Side-chain substitutions in a minibinder against an actinomycete acetyltransferase

The binder covered a surface formed by the target's N-terminal strand, a neighbouring helix with several hydrophobic side chains, and the loops beside them. The target was an acetyltransferase (GNAT) domain-containing protein from Actinomycetes, and the sequence used may represent one domain of it.

Target sequence: MGNVIGEAVLNEWDEDNESCSFRISFVPGAHGRGLGTEATRLIVGYGFEKLELHRVSLKVYAFNPRARRAYEKVGFAPEGVLRDALLWAGERVDAVVMSILAPEWFQHRGRPERAAVAR

The binder had 65 residues, with a helix followed by three strands.

Starting design: MSVIERQKRVLKRNGIDRDFDEDDPDVKLVDILIEKDGRKILISILELREDGKKRNLKVLIREEN

Predicted complex (target, then binder):
Amino acid sequence: MGNVIGEAVLNEWDEDNESCSFRISFVPGAHGRGLGTEATRLIVGYGFEKLELHRVSLKVYAFNPRARRAYEKVGFAPEGVLRDALLWAGERVDAVVMSILAPEWFQHRGRPERAAVAR
Amino acid sequence: MSVIERQKRVLKRNGIDRDFDEDDPDVKLVDILIEKDGRKILISILELREDGKKRNLKVLIREEN
């Protein structure tokens, strides 16, 4: 049995709107070389592919550009800013709201090379 | 100790304190193994339901040696 090096959650489940929030964290030093991106991709993919979500959202605080970059690599797009969302070490910090939608997820994952889309 | 009982202990420390076993219809445990740069990473997904509806999904990320 391996050591726990991180955790994630899909929570704030809204069944009627098929949406939830995502959060992930790692112990210091455990998530280098793209592990955070890969774990996020797998967990978010489980949400779309097995749990039939339409929307997954998250907040990333302005002091964490590395996390924001990882979310962008997964396919999250920014959609707004929560001003002064966090009081941190005596300072007020903005949070960027990001999301990924099911059509965007499936367009990038698992598509056959010969698929034609008629909408 | 079974895998699910070990998971219960870890989840309890992380705020999930629910009595369940492996055949509880409101609980589903899924393990996904990935191998990256010589590291074996296990993504342990615990899906919890309430009143037959999805309520929470907790994930533990573990490294095997």
């Amino acid at each position: 049995m391996g050591n726990v090096i991180g955790e994630a959650v899909l929570n704030e489940w809204d069944e009627d709107n098929e949406s939830c929030s995502f959060r992930i964290s790692f112990v210091p030093g455990a998530h280098g070389r793209g592990l955070g991106t890969e774990a996020t991709r797998l967990i978010v993919g489980y949400g779309f592919e097995k749990l039939e979500l339409h929307r997954v959202s998250l907040k990333v605080y302005a002091f964490n550009p590395r996390a924001r970059r990882a979310y962008e690599k997964v396919g999250f797009a920014p959609e707004g800013v929560l001003r002064d969302a966090l009081l941190w070490a005596g300072e007020r910090v903005d949070a960027v709201v990001m999301s990924i939608l099911a059509p965007e997820w499936f367009q990038h994952r698992g598509r056959p090379e010969r698929a034609a889309v008629a909408r | 100790m079974s895998v699910i009982e070990r998971q219960k202990r870890v989840l309890k420390r992380n705020g999930i304190d629910r009595d369940f076993d492996e055949d509880d219809p409101d609980v589903k445990l899924v393990d996904i193994l990935i191998e990256k740069d010589g590291r074996k990473i296990l993504i342990s997904i615990l899906e919890l339901r309430e009143d037959g509806k999805k309520r929470n999904l907790k994930v533990l990320i573990r490294e095997e040696n």

All structures and binding outcomes described here came from computational prediction, and none was measured. At each step, a script made one or two substitutions in the current lead, the best design up to that point, and the variant was compared with that lead. Substitutions always refer to the binder.

(1) Leu57→His + Val59→Trp, both in the third strand, lowered predicted affinity. The original residues had paired their backbones with target Leu10 and Ala8, with the leucine also touching target Tyr46 and Leu51 and the valine touching target Ile43. The variant could not be placed reliably. A polar ring, a very bulky one, or both may have suited this hydrophobic patch poorly. The starting design remained the current lead.

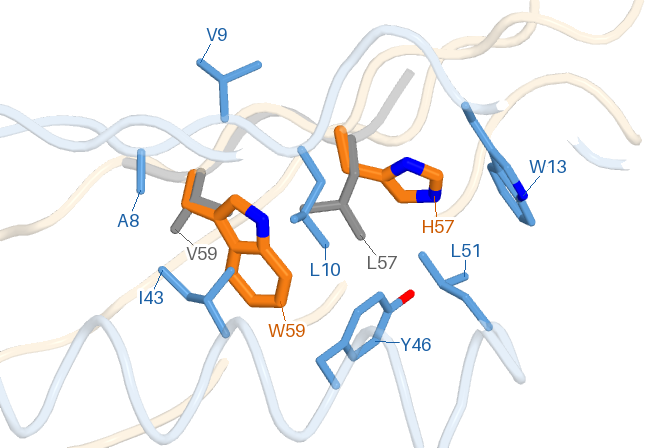
Leu57→His + Val59→Trp, with old side chains in gray, new ones in orange, and target residues including Ala8, Leu10, Ile43 and Tyr46 in blue. Dashes in these pictures mark polar contacts in a single prediction; only those that persist from model to model count as bonds in the text.

(2) With Lys36→Phe + Leu57→Val, predicted affinity rose sharply. In the first strand, lysine had touched only target Gly34, whereas phenylalanine also lay against Arg33, Leu35 and Glu38. Valine kept the backbone hydrogen bond to target Leu10 and exchanged Tyr46 and Leu51 for Trp13. The ring's broad face and valine's preference for strands could each have contributed, and both substitutions were carried forward.

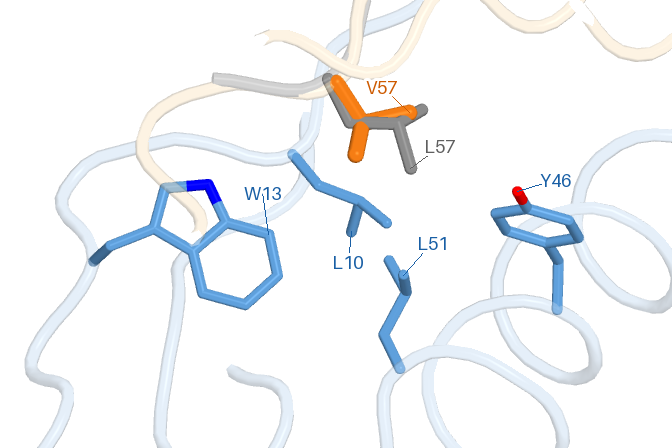
Leu57→Val beside target Leu10, Trp13, Tyr46 and Leu51.

(3) Glu47→Asp + Glu63→Gln was expected to hurt binding. In the second strand, Glu47 had rested on target Leu51, which the shorter aspartate hardly reached. Gln63 preserved the third strand's contacts with target Asn3 and Ile5. Elsewhere, the binder gained a contact with target Trp13 but lost others with Val4, Glu15 and Leu51. Reduced reach was a possible cause, although neither substitution was tested alone. Both were discarded.

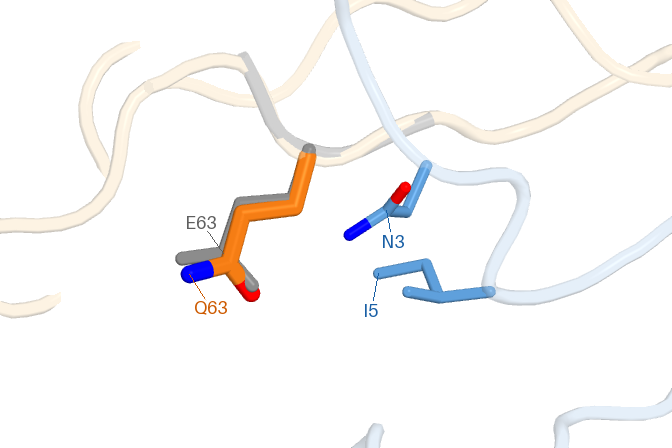
Glu63→Gln with target Asn3 and Ile5.

(4) Predicted affinity fell with Ile41→Val + Ile45→Val, and the pair was dropped. These second-strand positions still touched target Leu35 and Tyr46, respectively, but binder Ile43 lost target Ala39 and binder Lys53 lost target Glu15. Valine is one carbon smaller than isoleucine, so the packing may have loosened even where the partners stayed the same.

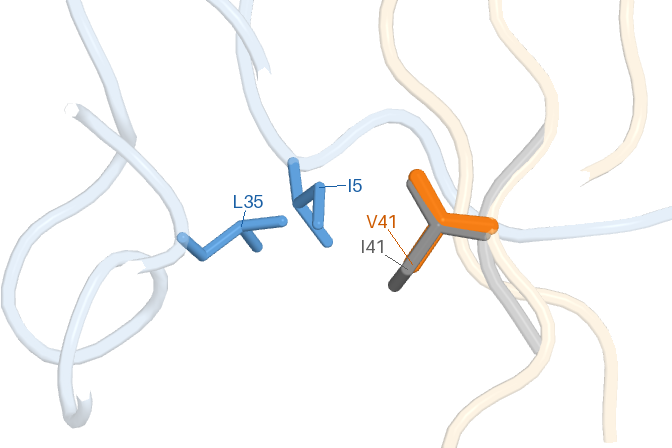
Ile41→Val near target Ile5 and Leu35.

(5) Lys58→Ala gave a much higher predicted affinity and entered the current lead. This third-strand lysine had only grazed target Ala8 and Val9, and alanine grazed Ala8 alone. The larger change involved the binder's helix, where Arg6, Val10 and Asn14 now met target Val4, Glu7 and Val9, respectively. Removing a long, charged side chain perhaps let the helix settle against the target strand, outweighing contacts lost by binder Ile43 and Lys54.

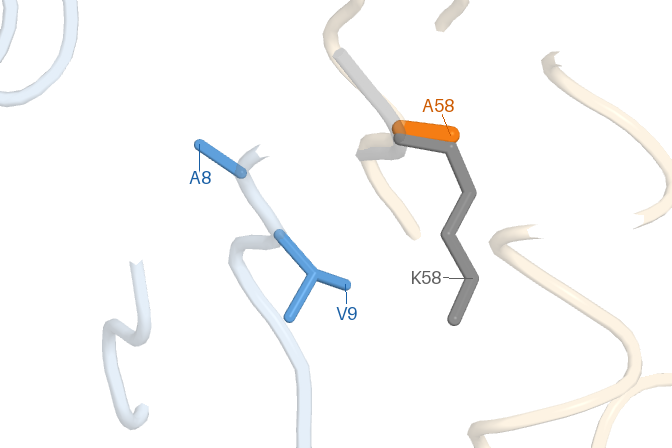
Lys58→Ala alongside target Ala8 and Val9.

(6) Asp31→Gly + Ile32→Val, in the first strand, left predicted affinity about the same. Glycine gave up the aspartate's backbone hydrogen bond to target Val117 and its salt bridge to Arg119. Ile32 had brushed the target's C-terminal stretch, whereas Val32 met target Leu42, which also gained binder Ile43 and lost binder Ile34. Gains and losses may have balanced, and neither substitution was kept.

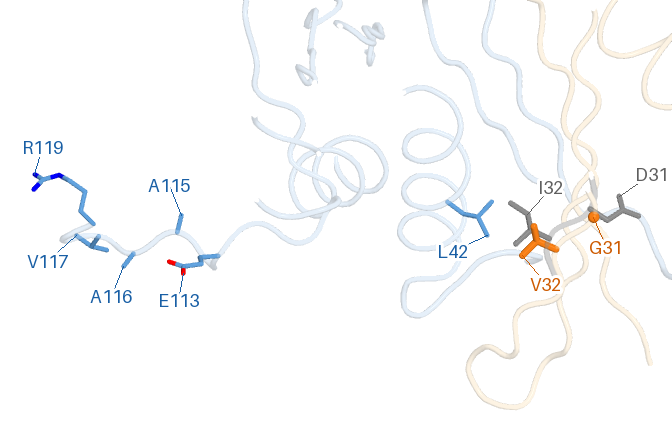
Asp31→Gly + Ile32→Val with target residues including Leu42, Val117 and Arg119.

(7) Val30→Ile + Glu35→Leu was expected neither to help nor to hurt, and the current lead stood. Either side chain at position 30 rested on target Tyr46, while neither at position 35 made lasting contact. Extra hydrophobic surface on the first strand apparently achieved little without a new partner to cover it.

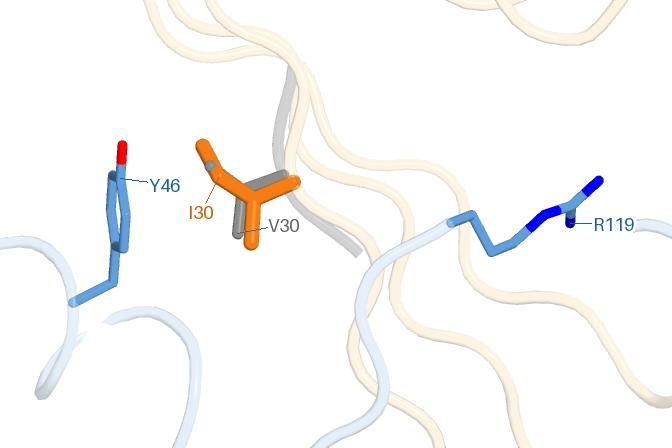
Val30→Ile with target Tyr46 and Arg119.

(8) After Glu64→Leu, in the binder's C-terminal tail, predicted affinity was essentially unchanged. Glutamate had skimmed target Gly2, whereas leucine lay against Met1. Binder Arg62 also gained a hydrogen bond to the backbone of target Met1, and binder Ile43 reached target Leu42. Chain ends are often mobile, which may have limited the value of contacts between them. Leucine was not retained.

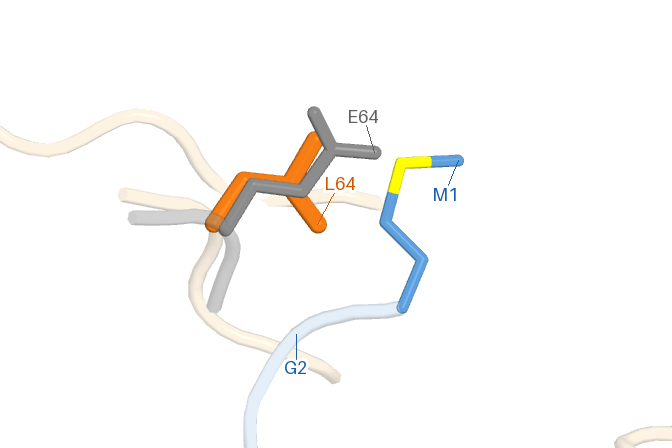
Glu64→Leu next to target Met1 and Gly2.

(9) For Arg62→Phe + Glu64→His, predicted affinity was lower, and the variant was set aside. Phenylalanine, in the third strand, touched target Asn3 and Val4 as arginine had, while histidine reached target Met1. Binder Leu60 lost target Val4, and binder Ile43 gained target Leu42. These modest shifts did not clearly explain the decline.

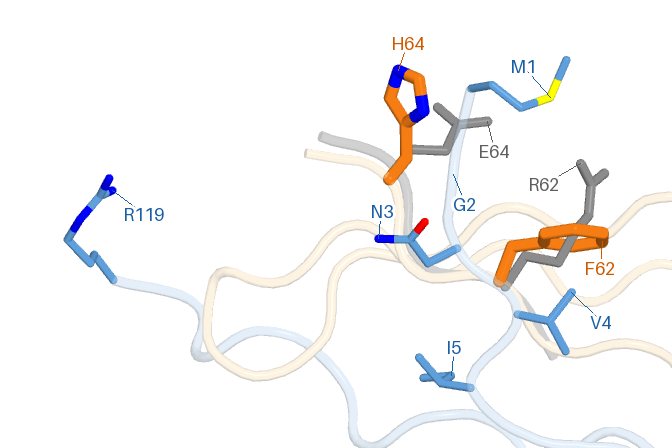
Arg62→Phe + Glu64→His with target Met1 through Ile5 and Arg119.

(10) Glu64→His alone made no appreciable difference to predicted affinity and was not adopted. Histidine made only glancing contact with target Met1 and Gly2, much as glutamate had with Gly2. This suggested that the preceding loss came from Phe62, either by itself or in combination with the histidine.

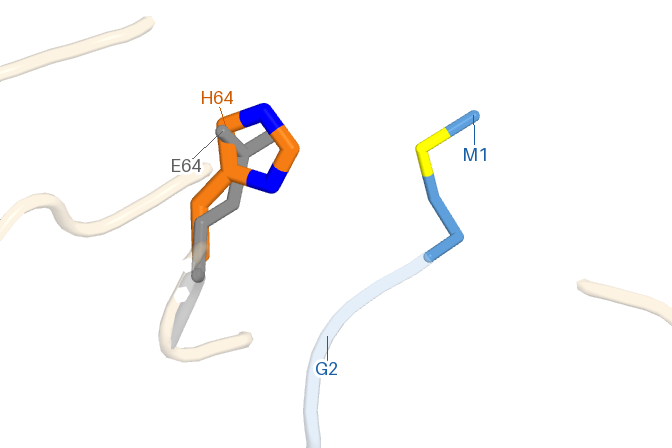
Glu64→His beside target Met1 and Gly2.

(11) Predicted affinity held steady with Leu33→Tyr + Ile34→Tyr in the first strand. Tyr33 met target Val117, where leucine had only brushed Ala115. Tyr34 kept the contact with target Leu42 and added a hydrogen bond to Glu38. Binder Arg62 gained target Met1, but binder Arg55 lost its hold on target Leu51, possibly cancelling the additions. The current lead was retained.

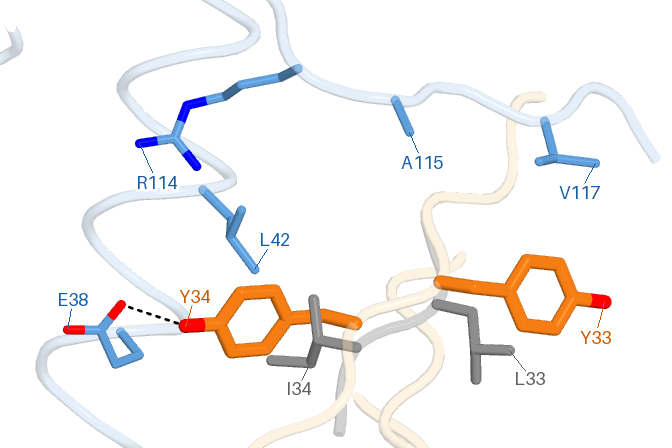
Leu33→Tyr + Ile34→Tyr among target residues including Glu38, Leu42, Ala115 and Val117.

(12) Asp37→Trp, in the loop after the first strand, was expected to have little effect on binding. Aspartate had scarcely reached target Arg33, whereas tryptophan lay against it and hydrogen-bonded to its backbone. Aromatic rings often pair well with arginine, so the contacts did not explain the absence of a gain. Aspartate stayed.

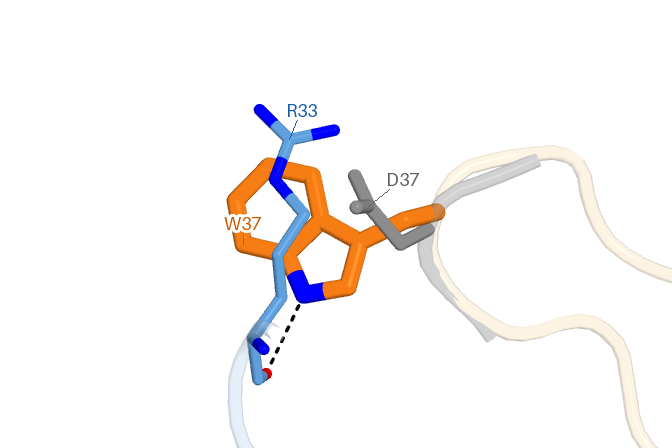
Asp37→Trp with target Arg33.

(13) Val30→Thr produced a similar predicted affinity and was not carried forward. Threonine, close to valine in shape, preserved the packing against target Tyr46 and added a hydrogen bond to it. That bond may merely have repaid the cost of taking a hydroxyl group out of water.

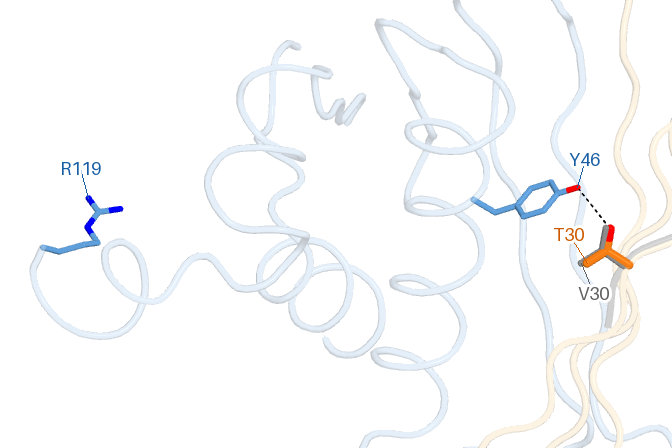
Val30→Thr near target Tyr46 and Arg119.

(14) With Asp31→Ile, predicted affinity fell, so aspartate remained. Isoleucine made no stable contact, losing the backbone hydrogen bond to target Val117 and the salt bridge to Arg119. Glycine had lost the same interactions in step 6 without a net penalty. Either the accompanying Val32 had compensated there, or a bulky hydrophobic side chain carried a cost of its own here.

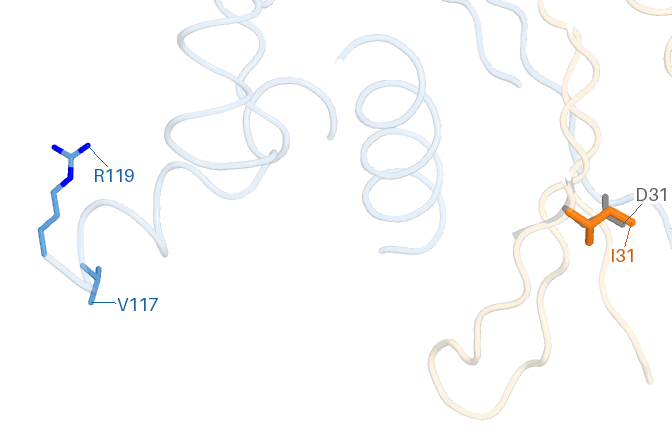
Asp31→Ile with target Val117 and Arg119.

(15) Asn14→Trp + Ile32→Met scarcely moved predicted affinity. In the helix, asparagine had touched target Val9 and hydrogen-bonded to Arg23, while tryptophan lay against both without that bond. Methionine lost the isoleucine's faint contacts with the target's C-terminal stretch. Packing may have stood in for the polar interaction, and neither substitution was kept.

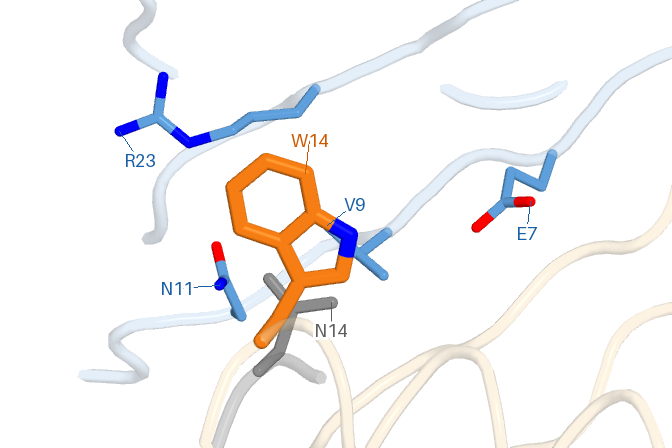
Asn14→Trp with target Glu7, Val9, Asn11 and Arg23.

(16) In the third strand, Asn56→His + Arg62→Val left predicted affinity level with that of the current lead, which stood. Position 56 remained marginal to target Leu10, and Val62 kept target Val4 while exchanging Asn3 for Gly2. Other binder residues gained contacts with target Met1 and Trp13, and binder Arg55 lost target Leu51. Arginine thus appeared dispensable at position 62, so the loss in step 9 was unlikely to reflect charge alone.

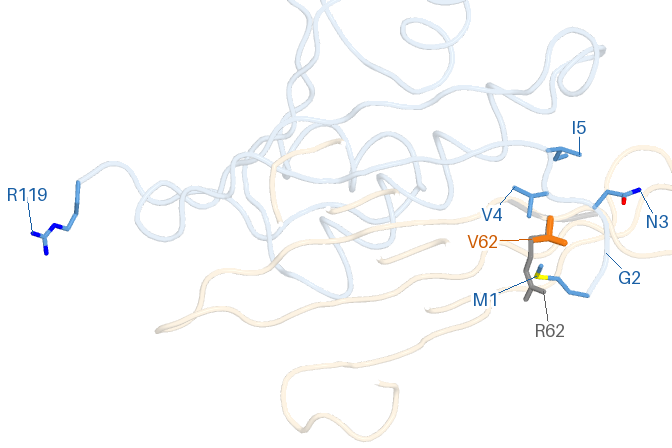
Arg62→Val with target Met1 through Ile5 and Arg119.

(17) Leu33→Val + Lys54→Val was expected to help binding, and both joined the current lead. Val33 gave up a faint contact with target Ala115. In the third strand, Lys54 had only grazed target Glu15, whereas Val54 packed against Trp13, as binder Val57 now did again. Binder Lys53 formed a salt bridge with target Glu15, while binder Arg55 left target Trp13 and Leu51. A better hydrophobic fit around the tryptophan was plausible, but the two substitutions were not separated.

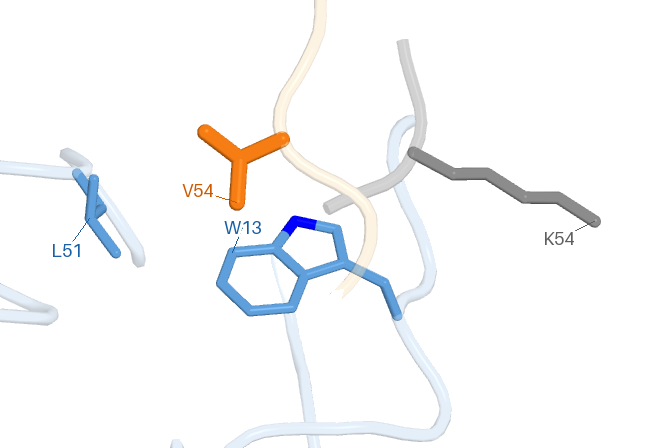
Lys54→Val near target Trp13 and Leu51, with the old binder laid onto the new pose.

(18) Predicted affinity was about the same after Ile43→Val in the second strand. Isoleucine had lightly touched target Leu42 and Ile43, whereas valine settled against Leu42, as did binder Ile32. The sheet seemed able to accommodate the smaller side chain without benefiting from it, and isoleucine was retained.

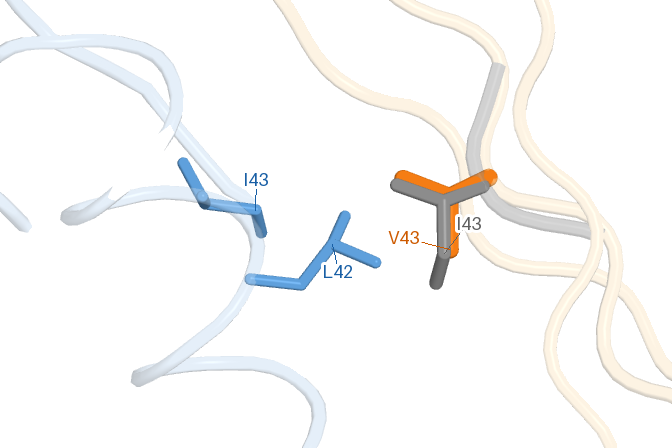
Binder Ile43→Val beside target Leu42 and Ile43.

(19) Val10→Asn, in the helix, brought no clear change in predicted affinity and was not adopted. Asparagine kept the contact with target Glu7 and added a hydrogen bond to the backbone of Ala8. Binder Ile32 gained target Leu42, while binder Glu47 lost target Leu51. The cost of desolvating the amide may have offset its new bond.

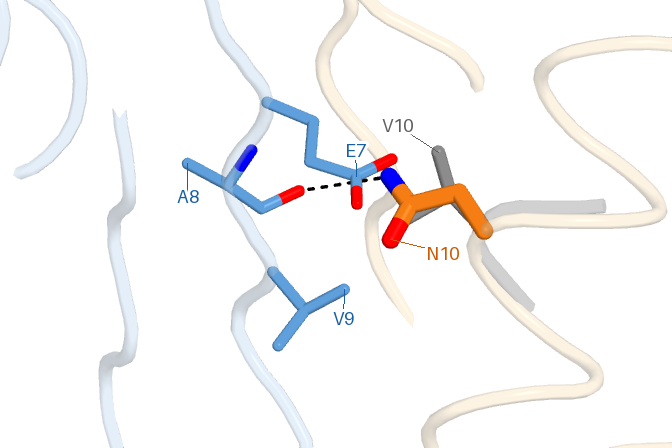
Val10→Asn alongside target Glu7, Ala8 and Val9.

The best design overall came from step 17 and carried Leu33→Val + Lys36→Phe + Lys54→Val + Leu57→Val + Lys58→Ala. Its predicted affinity was far higher than that of the starting design, and its interface was modelled with confidence.

Final design: MSVIERQKRVLKRNGIDRDFDEDDPDVKLVDIVIEFDGRKILISILELREDGKVRNVAVLIREEN

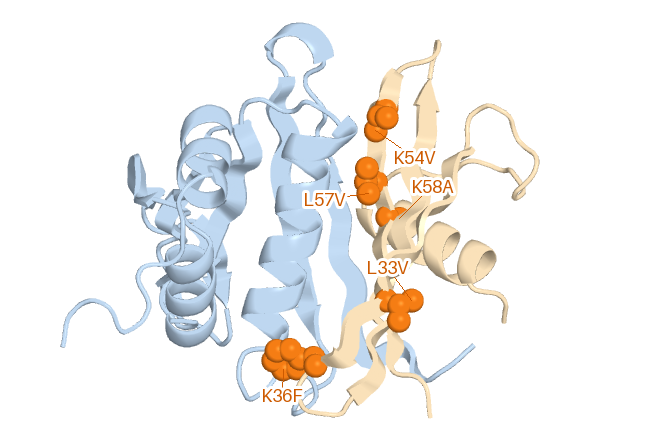
The whole final complex, with the target in pale blue, the binder in pale orange, and side chains that differ from the start as orange spheres.

Taken together, the predictions favored a binder whose third strand paired with the target's N-terminal strand through the backbones of positions 57, 59, 61 and 63. Branched hydrophobic side chains lined this pairing: binder Val54 and Val57 against target Trp13, Val59 against target Ala8 and Ile43, and Ile61 against target Ile5, Ile24 and Phe26. The clearest single preference was for alanine over lysine at position 58, which accompanied closer contact by the binder's helix.

Over the target's helix and its preceding loop, the favored designs placed an aromatic residue at position 36, isoleucines at 41 and 45, and glutamate at 47, although each preference rested on paired substitutions. Complementary charges completed the final model, with binder Arg13 facing target Glu7, binder Asp37 facing target Arg33, and binder Lys53 and Arg55 facing target Glu15.

The predictions argued against binder His57 with Trp59, valines at both 41 and 45, Asp47 with Gln63, isoleucine at 31, and probably phenylalanine at 62. Additional hydrogen bonds from positions 10, 30, 34 and 37 brought no evident gain in predicted affinity.